# Designing a minibinder for an HPF/RaiA family protein

The target is the HPF/RaiA family ribosome-associated protein from Noviherbaspirillum saxi.

Target sequence: MGAPFPPEILMKPTIVAKGVKLPQVLRDYVVRRLQFALSHAREAIGAVVVRISDQNGPKGGVDKQCRIQITVPGMPSIIVSSKAGRIAEAIDLCAHRAALAIDRLRSRTRSIEHARFPALDS

Starting binder sequence: SVRKEIEIVSAKYKALRKEEAALKKEFFELRRELRKKGGKSEELKKQIREVFNKMRKINNALGALTKILVALFYMLE

The two are predicted to dock like this:
């Protein structure tokens, strides 16, 4: 059976929205943002789930939430979250935090294999 | 009008997506060539990085246009 999934497929996150409409252009942005943020670690990660929600709080508050869960084979999942007044800002901050969390994990386990070759999904 | 603005920004978005698709094709062709050489061509590695950097710049522009489109779509609600 070889590896569980090809590296390019690992960059297609599942996106779940709760209490907010996500236009397709924003869904595409989440995919692209994560592809660039996690491209150097794509072979080390499995499934990526992004949960975006909008609390029914007052307008202008910090009420948009993004949560990213990354499955790492053989290790506990990485879970990061963010809050912001706008959905795109929450996504940006959360993607940044996910990249940092992956980098911290890989620094502990010392990645020997990686050359700096960018990888993109389909 | 909001609909007119959506049309203008969407057209620019689509044009950038088309440009990115062309760069993506070039990116994969260069990766294929590098693989044929066992991953040991510094010139091909440099070319791959250059194409990827162009794609990153387009991705940044698409992100900016996305934020504009999202704001416009929500104004229609």
């Amino acid at each position: 059976m070889g590896a569980p999934f090809p590296p390019e497929i690992l960059m297609k996150p599942t996106i779940v929205a709760k209490g907010v409409k996500l236009p397709q252009v924003l869904r595409d942005y989440v995919v692209r943002r994560l592809q660039f943020a996690l491209s150097h670690a794509r072979e080390a990660i499995g499934a990526v789930v992004v949960r975006i929600s909008d609390q029914n709080g007052p307008k202008g508050g910090v009420d948009k939430q993004c949560r990213i869960q990354i499955t790492v084979p053989g290790m506990p999942s990485i879970i990061v979250s963010s809050k912001a007044g706008r959905i795109a800002e929450a996504i940006d901050l959360c993607a940044h935090r996910a990249a940092l969390a992956i980098d911290r994990l890989r620094s502990r386990t010392r990645s020997i294999e990686h050359a700096r070759f960018p990888a993109l999904d389909s | 009008s909001v609909r007119k603005e959506i049309e203008i920004v969407s057209a620019k978005y689509k044009a950038l997506r088309k440009e990115e698709a062309a760069l993506k094709k070039e990116f994969f062709e260069l990766r294929r060539e590098l693989r044929k050489k066992g991953g040991k061509s510094e010139e091909l590695k440099k070319q791959i990085r250059e194409v990827f950097n162009k794609m990153r710049k387009i991705n940044n522009a698409l992100g900016a246009l996305t934020k504009i489109l999202v704001a416009l779509f929500y104004m229609l609600e």

Every structure and binding outcome described here is a computational prediction, not a measurement.

## Trial 1

Problem: The starting binder is the first working design. Would a variant with K67Y and V70I be a stronger or a weaker candidate for binding the target?

Solution: Weaker, the prediction suggests, so neither edit is kept. In the binder's second helix, K67 rests against target A88 and forms a salt bridge with target D92, while V70 touches target L26. The variant cannot be placed reliably on the target, so its contacts are unknown. Losing the charge pair is a plausible cost, but the bulkier isoleucine may also matter.

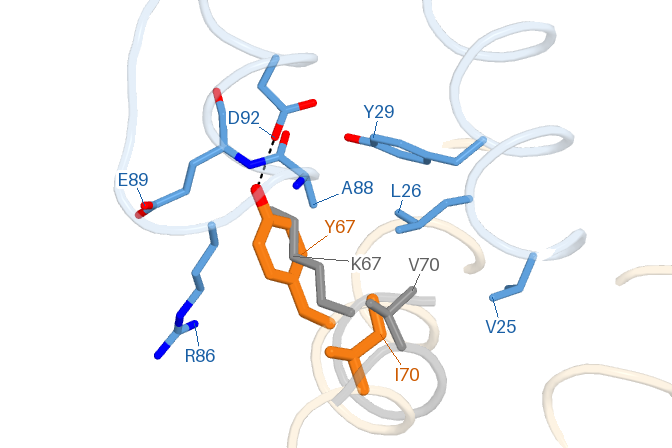
K67Y and V70I near target L26, A88 and D92, with old side chains in gray, new ones in orange and target residues in blue. Throughout, dashed lines are the polar contacts of just the one model drawn; a bond that most other predictions lack is treated as absent in the text.

## Trial 2

Problem: Would the Y74F variant bind the target better or worse than the working design?

Solution: Worse, as modelled, and Y74 stays. Near the end of the binder's second helix, this tyrosine only grazes target K21 and I87, and phenylalanine makes no lasting contact. The hydroxyl may help at this edge, but such faint contacts do not really explain the loss.

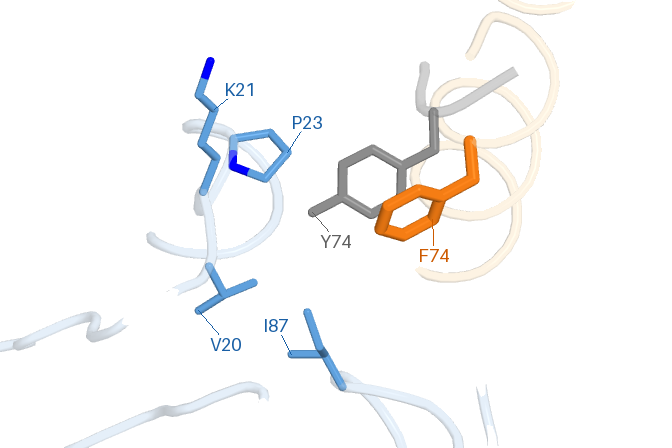
Y74F with target V20, K21, P23 and I87.

## Trial 3

Problem: Does T66V reduce binding to the target?

Solution: No, it increases predicted binding, and T66V enters the working design. Both side chains reach from the second helix to target V25, L26 and Y29. Valine has threonine's branched shape with a methyl in place of the hydroxyl, which probably suits this hydrophobic patch better. The binder also shifts, bringing its R31, F52 and M55 against target E8, S39 and F36, respectively.

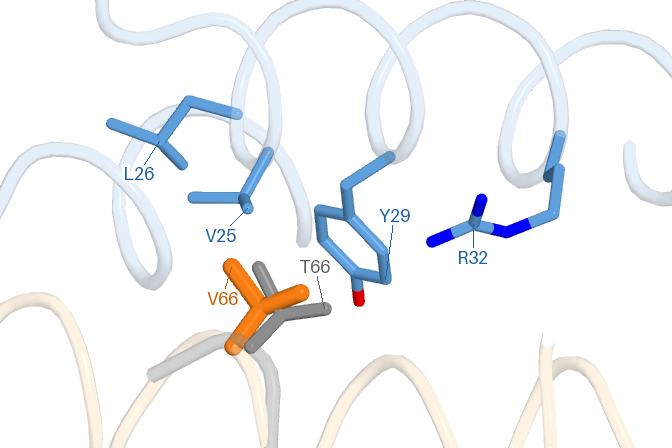
T66V with target V25, L26 and Y29.

## Trial 4

Problem: Consider E20A. Does it raise, lower, or preserve binding to the target?

Solution: It lowers predicted binding sharply and is discarded. E20, in the binder's first helix, forms a salt bridge with target R32, whereas the short, neutral alanine finds no consistent partner. The binder moves, and its R35 loses a salt bridge with target E8. The acid at position 20 may help hold this helix in place.

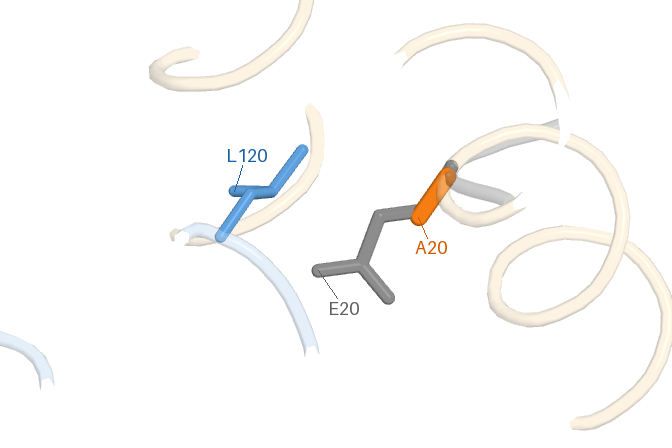
E20A with target L120, the old binder superimposed on the new pose.

## Trial 5

Problem: Would the N59Q variant be a stronger or a weaker candidate for binding the target?

Solution: Weaker, by prediction, so N59 remains. This second-helix asparagine hydrogen bonds to target R32 and lies against target R32 and F36. Glutamine, one methylene longer, keeps the hydrogen bond but loses the packing. As the binder repositions, its salt bridges to target D28 and E8 break, and new contacts through its L69 and Y74 apparently fail to compensate.

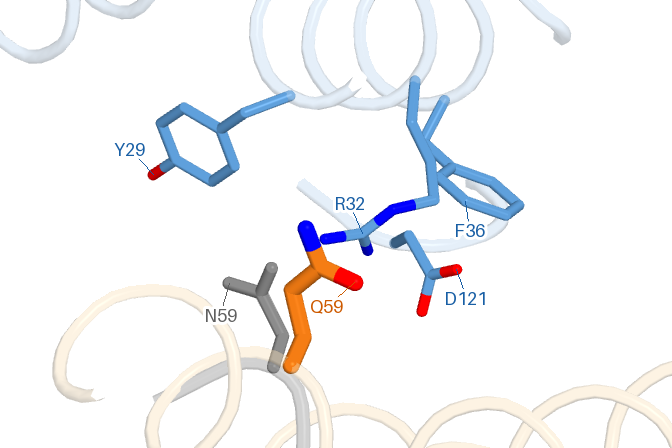
N59Q with target Y29, R32 and F36, the old binder superimposed on the new pose.

## Trial 6

Problem: Would a variant with K24L, N53E and R56K bind better or worse than the working design?

Solution: Far worse in the prediction, and all three edits are dropped. In the binder's first helix, K24 brushes target L10, while L24 meets target F5. In the second, position 53 has no stable contact either way, and K56 leans on target F36 as R56 does. The pose changes, and binder N59 stops packing against target R32. These contacts single out no edit as the cause.

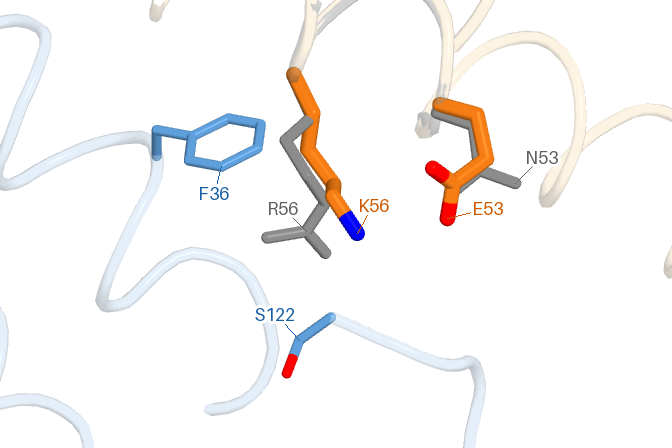
R56K and N53E with target F36 and S122, the old binder overlaid on the new pose.

## Trial 7

Problem: Do Y13V and R17E together reduce binding to the target?

Solution: Yes, they greatly reduce predicted binding, and neither is kept. Both lie in the first helix. Shrinking Y13 to valine removes its contact with target V25. Binder R17 pairs with target D28 but sits near the like-charged target R32; E17 pairs with that arginine instead. The charge reversal looks sensible locally, yet the binder shifts, and either edit could be responsible.

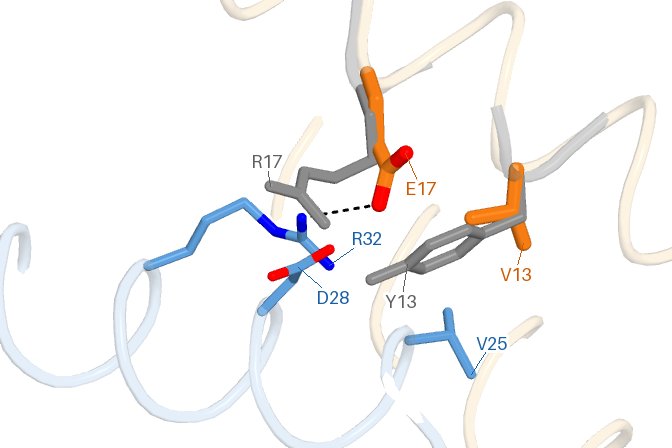
R17E and Y13V with target V25, D28 and R32, the old binder overlaid on the new pose.

## Trial 8

Problem: Consider R17Y. Does it raise, lower, or preserve binding to the target?

Solution: It lowers computed binding by a wide margin, so R17 stays. Tyrosine lies against target R32 without charge repulsion but gives up the salt bridge to target D28. The binder also moves, losing contacts with target E8 and between its R56 and target F36. The missing charge pair and the rigid ring may both contribute.

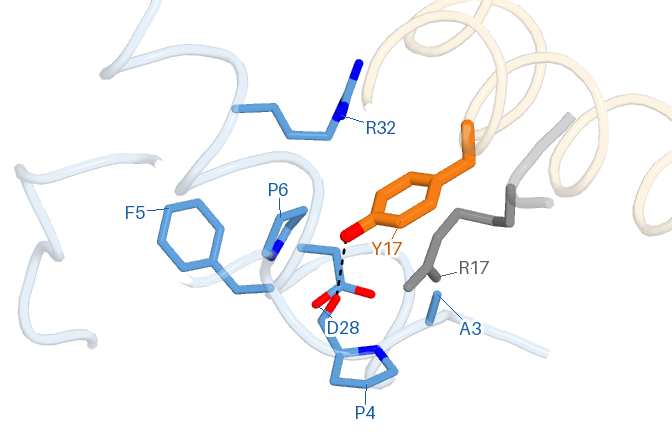
R17Y with target F5, P6, D28 and R32.

## Trial 9

Problem: Would the V66D variant be a stronger or a weaker candidate for binding the target?

Solution: Much weaker, according to the prediction, and V66 is retained. Valine nestles against target V25, L26 and Y29, while the aspartate variant yields no trustworthy binding arrangement. A likely reason is the cost of stripping water from a carboxylate and burying it on a nonpolar surface.

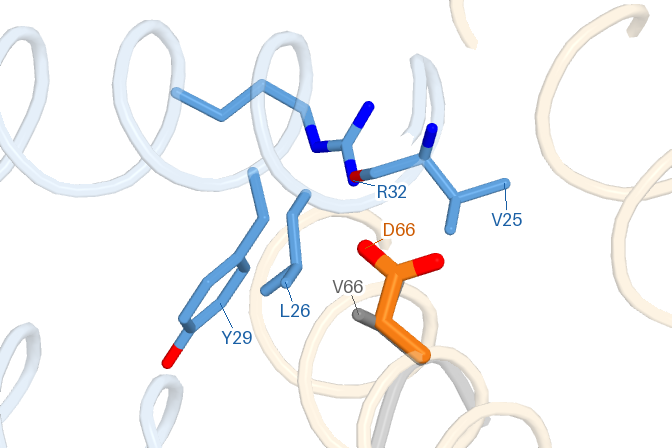
V66D with target V25, L26 and Y29, the variant superimposed on the earlier design's pose.

## Trial 10

Problem: Would a variant with M55E, N59I and G63I bind better or worse than the working design?

Solution: Far worse, as computed, so the working design is unchanged. Along the binder's second helix, M55 touches target F36, N59 engages target R32 and F36, and G63 skims target Y29. The variant's placement is too uncertain to read contacts from. A charge beside the target's F36 ring or crowding at binder position 63 could hurt, but no edit is tested alone.

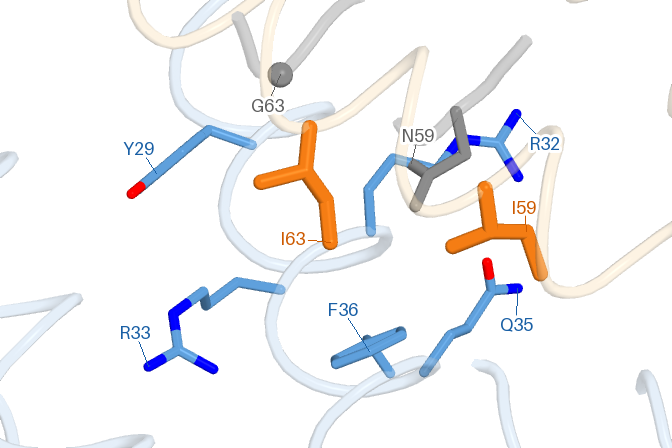
N59I and G63I with target Y29, R32, R33 and F36.

## Trial 11

Problem: Do E20D and K24L together reduce binding to the target?

Solution: No, they greatly increase predicted binding, and both join the working design. Binder E20 has a salt bridge with target R32, which the shorter D20 only just reaches. Where K24 grazes target L10, L24 settles against target L10 and Q35. The binder shifts, giving up contacts with target E8, while its Y13 gains hydrogen bonds to target D28 and the backbone of target Y29.

Leucine's packing and the new hydrogen bonds may explain the gain. Still, K24L is also part of the losing variant in trial 6, so the credit belongs to the pair.

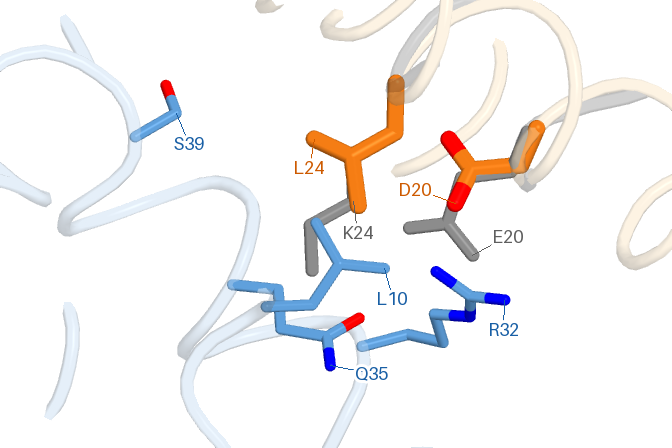
K24L and E20D with target L10, R32 and Q35, the old binder superimposed on the new pose.

## Trial 12

Problem: Consider A21S with V66A. Do they raise, lower, or preserve binding to the target?

Solution: They lower modelled binding and are set aside. Position 21, in the first helix, hardly meets target R32 as either alanine or serine. Binder A66 keeps contact with target Y29 but loses valine's reach to target V25 and L26. An underfilled hydrophobic patch is the likelier explanation, although the pose also changes and A21S cannot be ruled out.

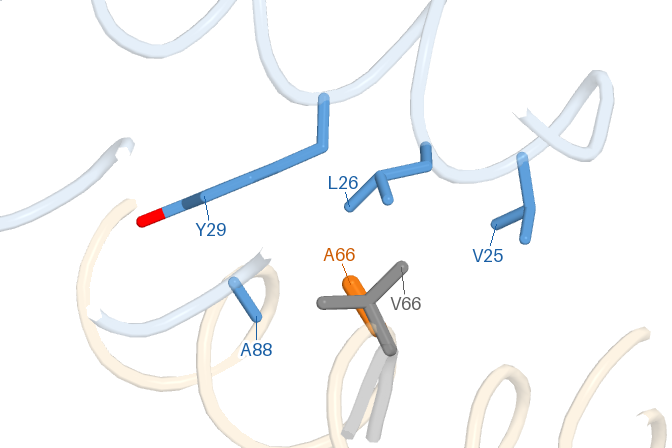
V66A with target V25, L26 and Y29.

## Trial 13

Problem: Would the R17L variant be a stronger or a weaker candidate for binding the target?

Solution: Weaker, it seems from the prediction, so the edit is dropped. Leucine preserves arginine's packing against target R32 but loses both the packing and the salt bridge with target D28. Binder Y13 also loses its hydrogen bond to that aspartate. These losses probably outweigh the relief from having two positive charges close together.

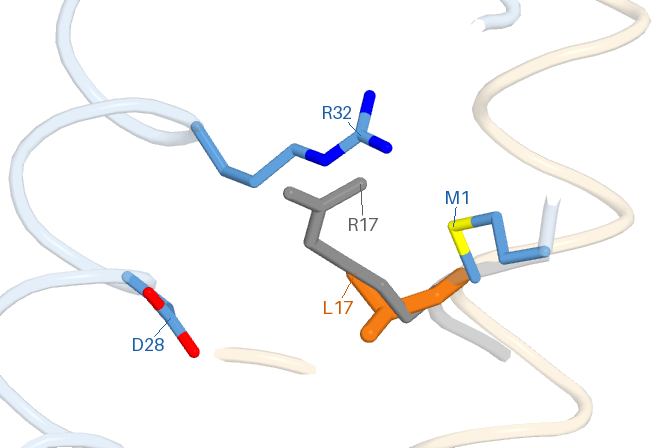
R17L with target M1, D28 and R32.

## Trial 14

Problem: Would a variant with R17A, N59I and A61G bind better or worse than the working design?

Solution: Better, as predicted, and all three edits are carried forward. Binder A17 gives up the salt bridge to target D28 but sits against target R32, with a backbone hydrogen bond and no repulsion. In the second helix, N59 by now touches only target F36, whereas I59 also reaches target R32 and R33, plausibly along their nonpolar stems. Position 61 has no persistent contact before or after.

A small residue at 17 and broader packing at 59 may both help, but their shares are unknown. The presence of N59I here and in trial 10 shows why a losing combination need not rule out each of its edits.

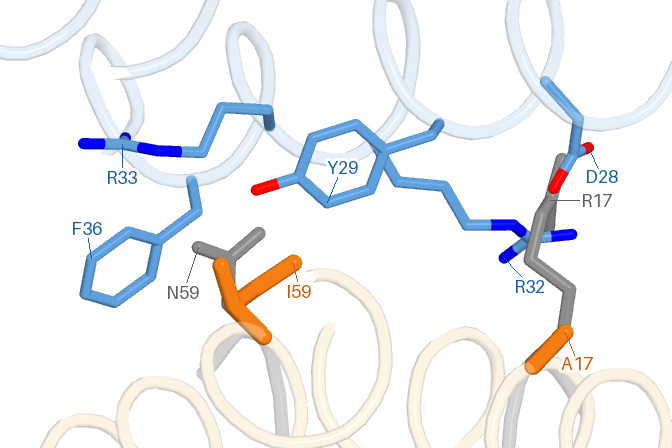
N59I and R17A with target D28, R32, R33 and F36.

## Trial 15

Problem: Do Y13M, I59W and G63F together reduce binding to the target?

Solution: Yes, predicted binding falls steeply, and none is kept. Methionine loses binder Y13's hydrogen bonds and scarcely reaches target V25. W59 spreads over target D28, R32 and F36, and F63 covers target Y29, R32, R33 and F36. Despite this extra packing, the binder shifts: its A17 leaves target R32, its L24 leaves target Q35, and its K67 nears the like-charged target R33. The large rings may displace the helices, though Y13M could also account for the loss.

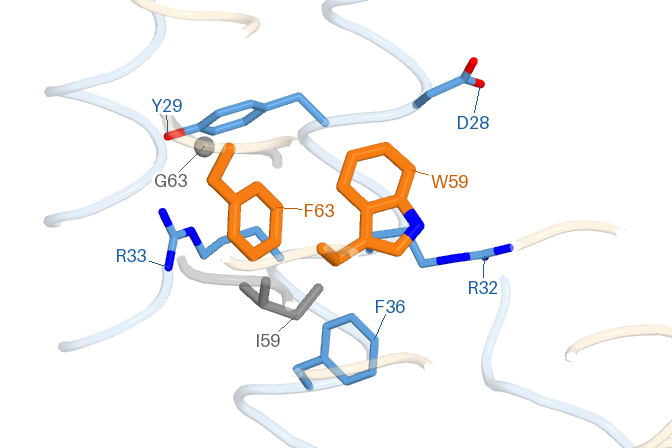
I59W and G63F with target D28, Y29, R32, R33 and F36.

## Trial 16

Problem: Consider A17D with L69V. Do they raise, lower, or preserve binding to the target?

Solution: They roughly preserve predicted binding, so the working design stands. Binder D17 replaces alanine's packing and backbone hydrogen bond to target R32 with a salt bridge. In the second helix, V69 touches target V25 as L69 does. Binder Y13 loses its hydrogen bond to target D28 but gains packing against target Y29, so gains and losses may cancel.

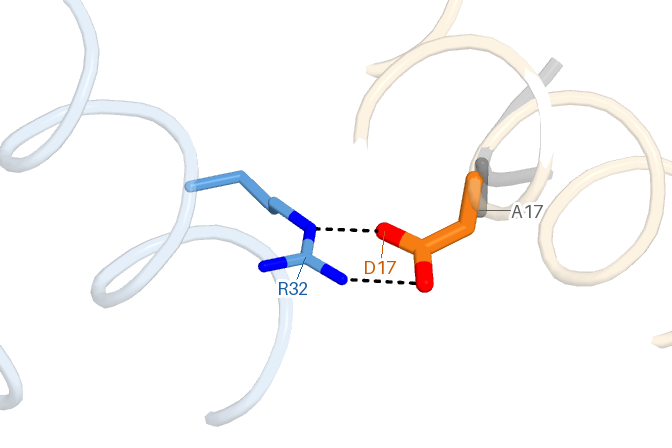
A17D with target R32.

## What the target wants from a binder

The best design comes from trial 14. It carries R17A, E20D, K24L, N59I, A61G and T66V, and is predicted to bind far better than the starting binder.

Final sequence: SVRKEIEIVSAKYKALAKEDAALLKEFFELRRELRKKGGKSEELKKQIREVFNKMRKIINGLGALVKILVALFYMLE

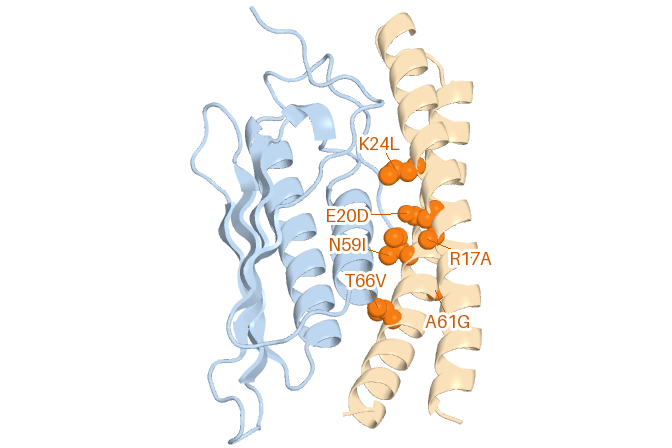
The final complex, with the target in pale blue, the binder in pale orange and side chains that differ from the start as orange spheres.

On the binder's second helix, the predictions favor medium-sized nonpolar side chains. The clearest case is V66 against target V25, L26 and Y29. Binder I59, supported only in combination, joins F52, M55 and R56 around target F36. The favored design also keeps K67 paired with target D92, and retains Y74 for reasons the contacts leave unclear.

On the first helix, they favor Y13 for packing and hydrogen bonds around target D28, and an acid at position 20; in the final complex, D20 forms a salt bridge with target R32. Alongside D20, they favor L24 against target Q35. Position 17 accommodates alanine or aspartate in the combinations tried, while leucine and tyrosine each do worse than arginine.

The predictions argue against aspartate at binder position 66, removing the acid at 20, and glutamine at 59. With less certainty, because the edits come in groups, they also disfavor shrinking V66, replacing Y13 or K67, and putting a bulky side chain at 63.